Student: The target is the human protein Hikeshi (HIKESHI), with this sequence: MFGCLVAGRLVQTAAQQVAEDKFVFDLPDYESINHVVVFMLGTIPFPEGMGGSVYFSYPDSNGMPVWQLLGFVTNGKPSAIFKISGLKSGEGSQHPFGAMNIVRTPSVAQIGISVELLDSMAQQTPVGNAAVSSVDSFTQFTQKMLDNFYNFASSFAVSQAQMTPSPSEMFIPANVVLKWYENFQRRLAQNPLFW

The starting design is a 97-residue minibinder: SDREELIELAERAASKLEMALQWLAEGEKTMAKRIIEYAIRLLREIEELATTPEEEEIVEQAIEAAQEALQLLEQGKPDEVEEILQEAIELLEELIQ

Backbone model:
């Protein structure tokens, strides 16, 4: 349902679902991260009247999680860029992630997404200046990136039956992700706006 | 005090109207509408706390501006909404003084 992207890292598309309406991404080595992109994956929208509240969590000096509201994603704004470089010593926000079974590891932060009513989201106040830059340009970039990756990877798909007589599953050669990454980087270097 | 609470509510309402402007600038009218509706609820709380004719007039004008902004959004006129919301924010800043 959701994706999470940090510059120079592979996109994450397999959020840990910690509740029916709550999803988490781990961010290892979070102290080196300045910006995080959160986006809706695929074409399945939020239910009508609902959206996603996006939180950042990091361990304090005692190893306890501090959660901060970054902002929101909605059907009308399906992607957002959040600046987290200034948030690593900030004050905590009210949040719905409680003491759930979420693994806490030193130097690993988390992005939490809570599916909520828009009316509830309207009452929440994100931490200052977390949201950054044009949504229209970024939404188009994210969609083109996802389309590019899907089309590239799909062109290398093979059936299990073509490789062995074992279970019928589709497989992608291990190096396809790397090939995609290198191609996408090259195109961005030639034209940062190619997307 | 009632004055301190009025100021806190006015600051929060102004912040919400500024958020609504940010959402409108990004083309998300639905969220902006919900935020303006919440801001109006804050303004009605301010109205209950107002004790002087000046405070009462200011908050009443801010409510009218926010309600007009909602109407303009429903009419598909988002360009006109920015001016009206800026007016409401300025009224709230005057109230905070």

Where does it sit?

Tutor: Its first two helices cover a site that includes the target's strand residues F72 and T74, loop residues G76 and K77, and a helical stretch from L118 to Q123 with the loop that follows. All the structures and binding outcomes we discuss are computed predictions, not laboratory measurements.

Student: The first trial is E28D. The binder's loop residue E28 hydrogen-bonds to target T74 and rests against G76. Is the variant going to bind worse?

Tutor: No, it is predicted to bind better, and becomes the running best. D28 keeps both contacts, although binder K16 loses a hydrogen bond to target T125. The shorter side chain may hold its carboxylate in place with less flexibility to give up.

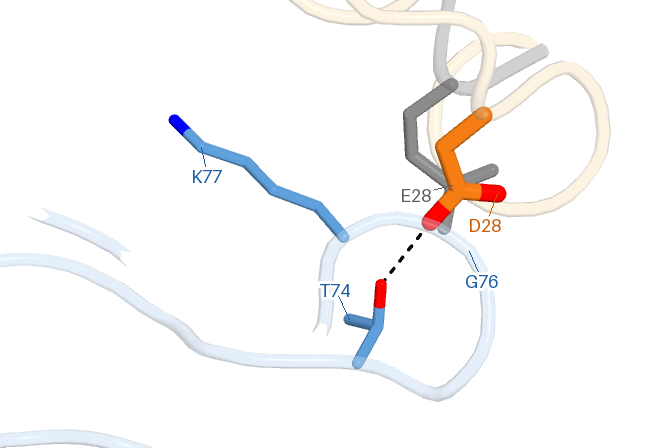
Binder substitution E28D, with the old side chain gray, the new one orange, and target T74, G76 and K77 blue. These views use one predicted model apiece and draw its polar contacts as dashes; the text goes by what most predictions agree on, which may be fewer bonds.

Student: Would D28F, replacing that partner of target T74 and G76, damage the interface?

Tutor: Yes, predicted binding suffers greatly, and the binder can no longer be placed reliably. Phenylalanine's side chain cannot make the hydrogen bond and is probably too bulky here. D28 stays.

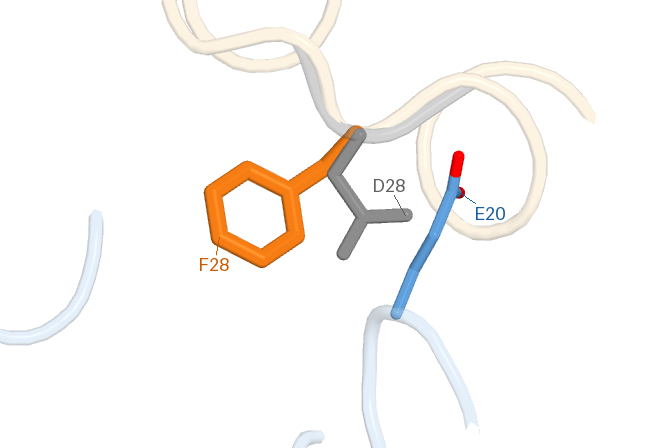
D28F with target E20, the old binder laid onto the new pose.

Student: Y38, on the binder's second helix, lies against target Q123. Is Y38T an improvement or a regression?

Tutor: A large predicted regression, so Y38 stays. Threonine still reaches target Q123, but its small, branched side chain probably covers less surface than a ring and suits a helix less well.

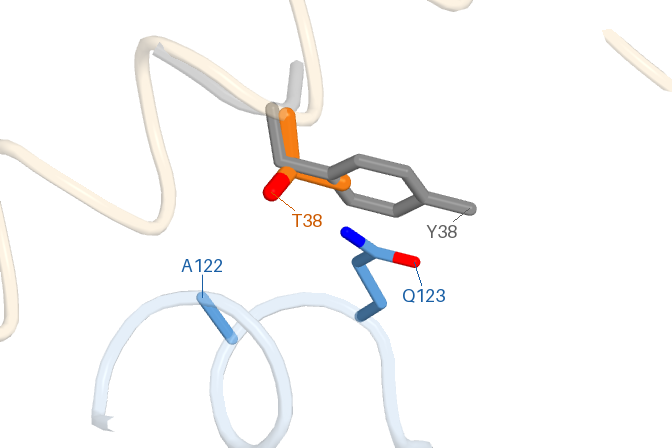
Y38T beside target A122 and Q123.

Student: T30, on the same helix, only grazes target L118. Would T30Y help or hurt?

Tutor: It probably hurts, though the prediction leaves some doubt, and it is not kept. Tyrosine finds no lasting contact with the target, so its bulk seems to buy nothing.

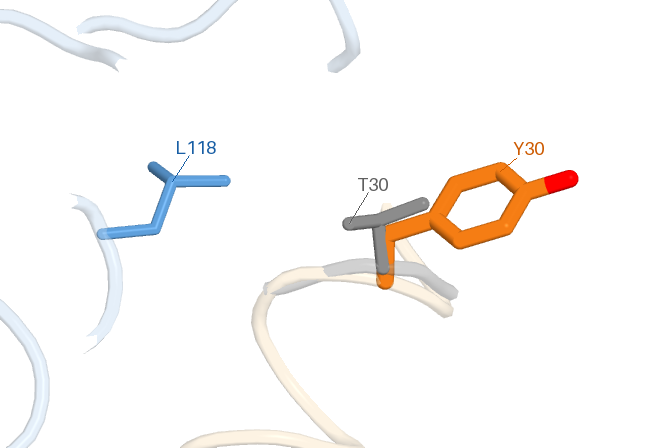
T30Y with target L118.

Student: How would T30Q, at that same spot beside target L118, change the interaction?

Tutor: It likely wouldn't change it: predicted binding is about the same, and T30 stays. Glutamine has no consistent partner either. Elsewhere, binder K16 regains its hydrogen bond to target T125, while binder E26 meets the like-charged target D136.

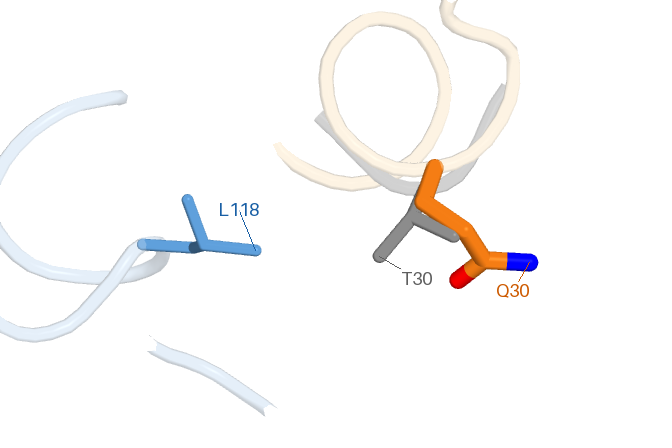
T30Q with target L118.

Student: And is T30E, again replacing that light touch on target L118, something I'd regret ordering?

Tutor: No, it improves predicted binding and joins the running best. E30 settles against target L118. Since similarly sized glutamine brings no gain, the charge may matter, perhaps by positioning the side chain.

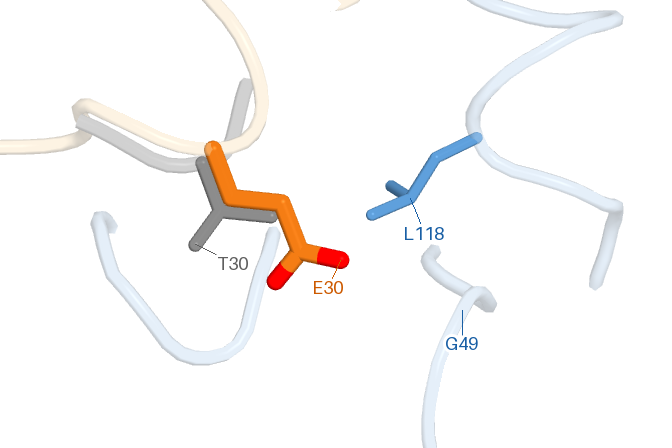
T30E with target G49 and L118.

Student: The next trial combines K16W and R34Y. K16, on the binder's first helix, hydrogen-bonds to the backbone of target A122 and Q124. R34, on the second, contacts target L118 and forms a salt bridge with D119. Will this variant bind worse?

Tutor: Yes, far worse in the prediction, with no trustworthy binding arrangement, so neither is kept. Aromatic rings probably cannot reproduce the polar contacts of these flexible, positive side chains. We can't say how the blame divides between the substitutions.

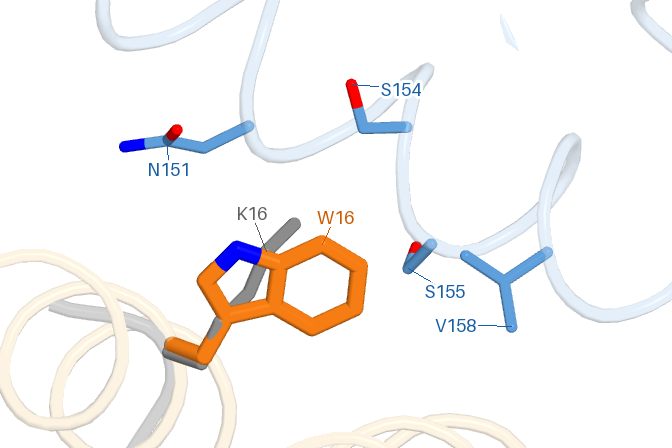
K16W with target N151, S154, S155 and V158, the old binder laid onto the new pose.

Student: Now S15L with E26D, both on the binder's first helix. S15 has no stable target contact, while E26 lies against target K77 and forms a salt bridge with it. Does the pair damage the interface?

Tutor: No, it is expected to benefit binding, and both carry forward. L15 brushes target T125 and D26 keeps both interactions with K77, while binder M31 loses contact with target F72. Leucine may stabilize the helix, or aspartate may make a less flexible salt bridge, but neither can be credited alone.

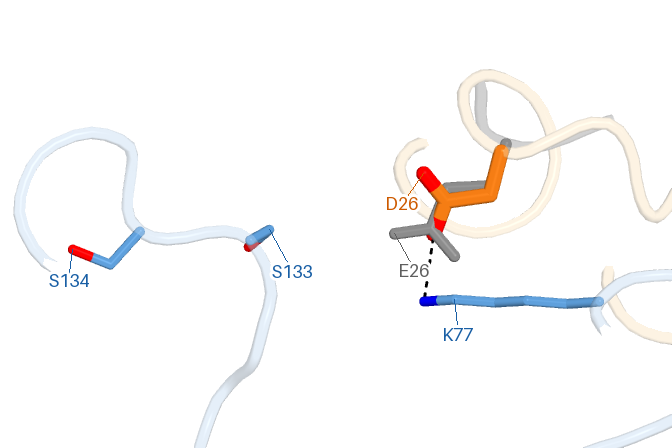
E26D with target K77, S133 and S134.

Student: Back to binder Y38, resting on target Q123. Is Y38N an improvement or a regression over the running best?

Tutor: A large regression in predicted binding, so it is dropped. N38 touches target A122 and Q123, and the binder's first helix even gains contacts, so the contacts don't explain the loss. As with threonine, the missing ring may be the cause.

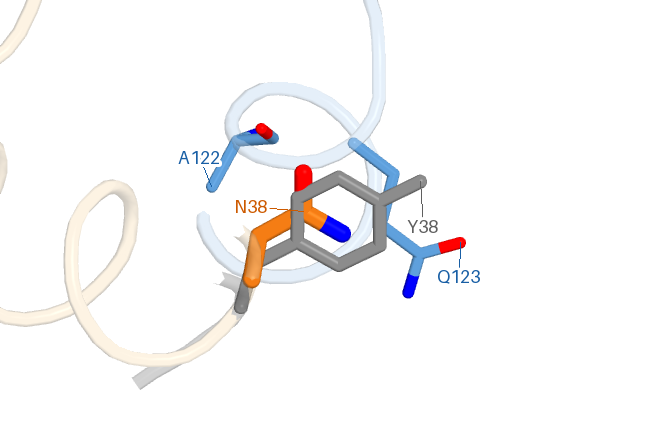
Y38N beside target A122 and Q123.

Student: M31, on the binder's second helix, sits against target M121. Would M31K help or hurt?

Tutor: Hurt, and badly, according to the prediction, which no longer settles on a dependable placement. Lysine probably brings a charge into a largely hydrophobic patch, where shedding water is costly. M31 stays.

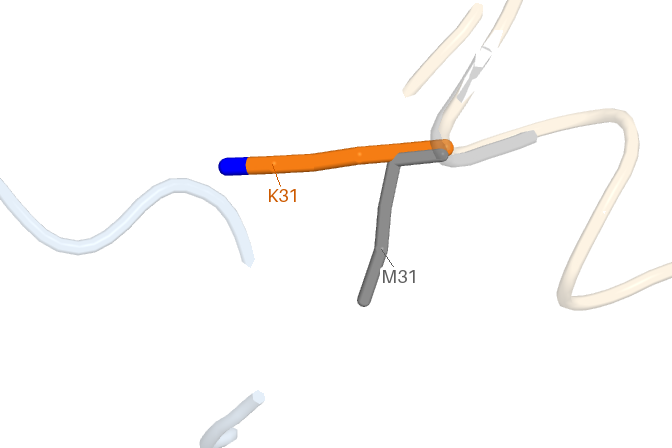
M31K, the old binder laid onto the new pose, with no target residue close enough to draw.

Student: How would M31L change things, replacing that same neighbor of target M121?

Tutor: It would weaken the modelled interaction, and is not kept. L31 touches target F72 and A122 in place of M121, and binder M19 gains contact with target P126. Being hydrophobic seems insufficient: leucine may lack the reach to fill this patch.

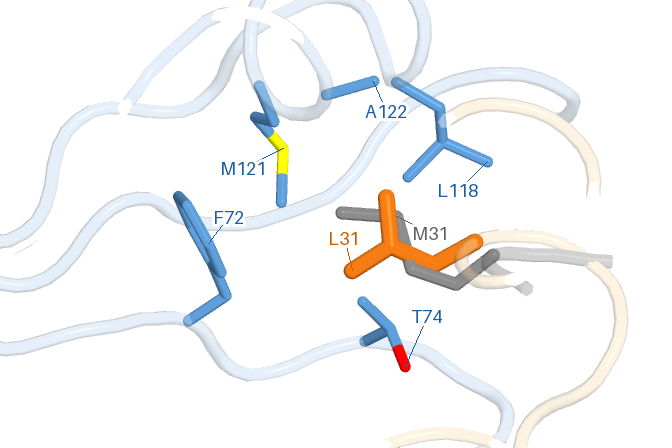
M31L among target F72, T74, L118, M121 and A122.

Student: Would I regret ordering M31F, which also gives up the methionine against target M121?

Tutor: No, predicted binding improves, making this the running best. F31 retains target M121 and adds F72, T74, L118 and A122. Its broad ring probably fills the space between the target's strand and helix.

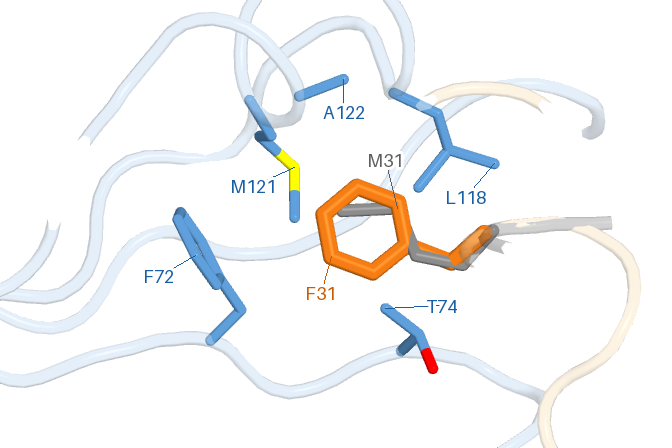
M31F among target F72, T74, L118, M121 and A122.

Student: R41, further along the binder's second helix, just skims target Q123. Is R41S going to bind worse?

Tutor: No, about equally by prediction, so R41 stays. Serine makes no persistent target contact, while binder Y38 picks up target A122. Position 41 appears to contribute little.

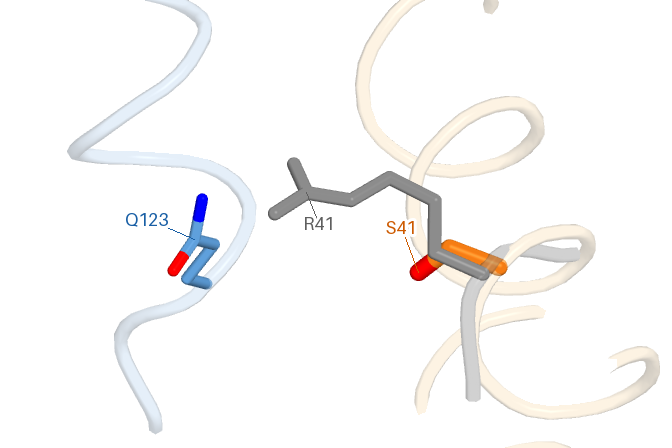
R41S with target Q123.

Student: Can you tell me whether Y38W, replacing the tyrosine against target Q123, damages the interface?

Tutor: No, predicted binding holds, and the running best keeps Y38. W38 contacts target A122 and Q123, and binder R34 gains packing against target D119. Together with the threonine and asparagine results, this suggests that a large aromatic face is what counts here.

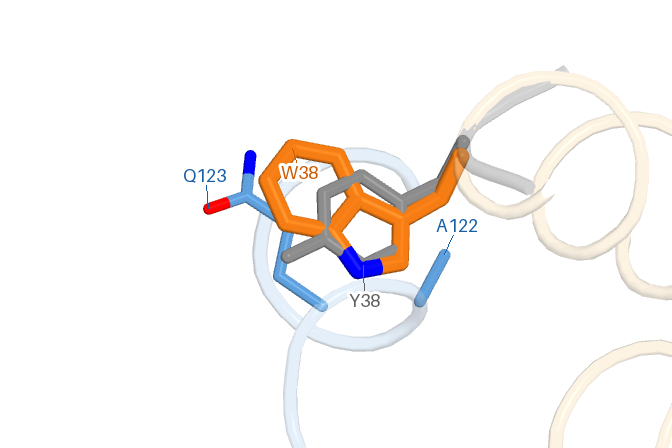
Y38W beside target A122 and Q123.

Student: Which design is best overall?

Tutor: The one carrying S15L, E26D, E28D, T30E and M31F. It is predicted to bind far better than the start, with a confidently modelled interface: SDREELIELAERAALKLEMALQWLADGDKEFAKRIIEYAIRLLREIEELATTPEEEEIVEQAIEAAQEALQLLEQGKPDEVEEILQEAIELLEELIQ

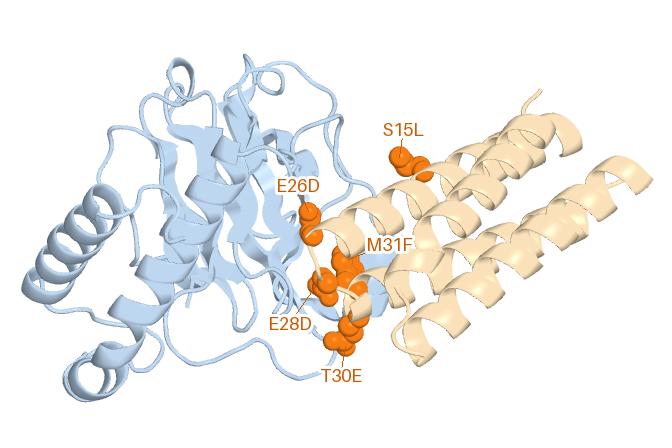
The final complex, with the target pale blue, the binder pale orange and side chains that differ from the start as orange spheres.

Student: So what does this target want from a binder?

Tutor: The predictions favor a hydrophobic center with polar contacts around it. Binder F31 spans the target's strand and helix, flanked by W23 against target F72, T74 and K77, and I35 against target A122. Binder position 38 does best with tyrosine or tryptophan over target Q123.

Around that center, they favor binder D28 hydrogen-bonding to target T74 and binder E30 against target L118. Binder D26 pairs with target K77 and hydrogen-bonds to S134, though its benefit is seen only alongside L15. They also favor keeping binder K16 on the backbone of target A122 and Q124, and binder R34 paired with target D119.

On the binder, they disfavor phenylalanine at 28, lysine or, less severely, leucine at 31, small polar residues at 38, aromatic replacements at 16 and 34 together, and probably tyrosine at 30.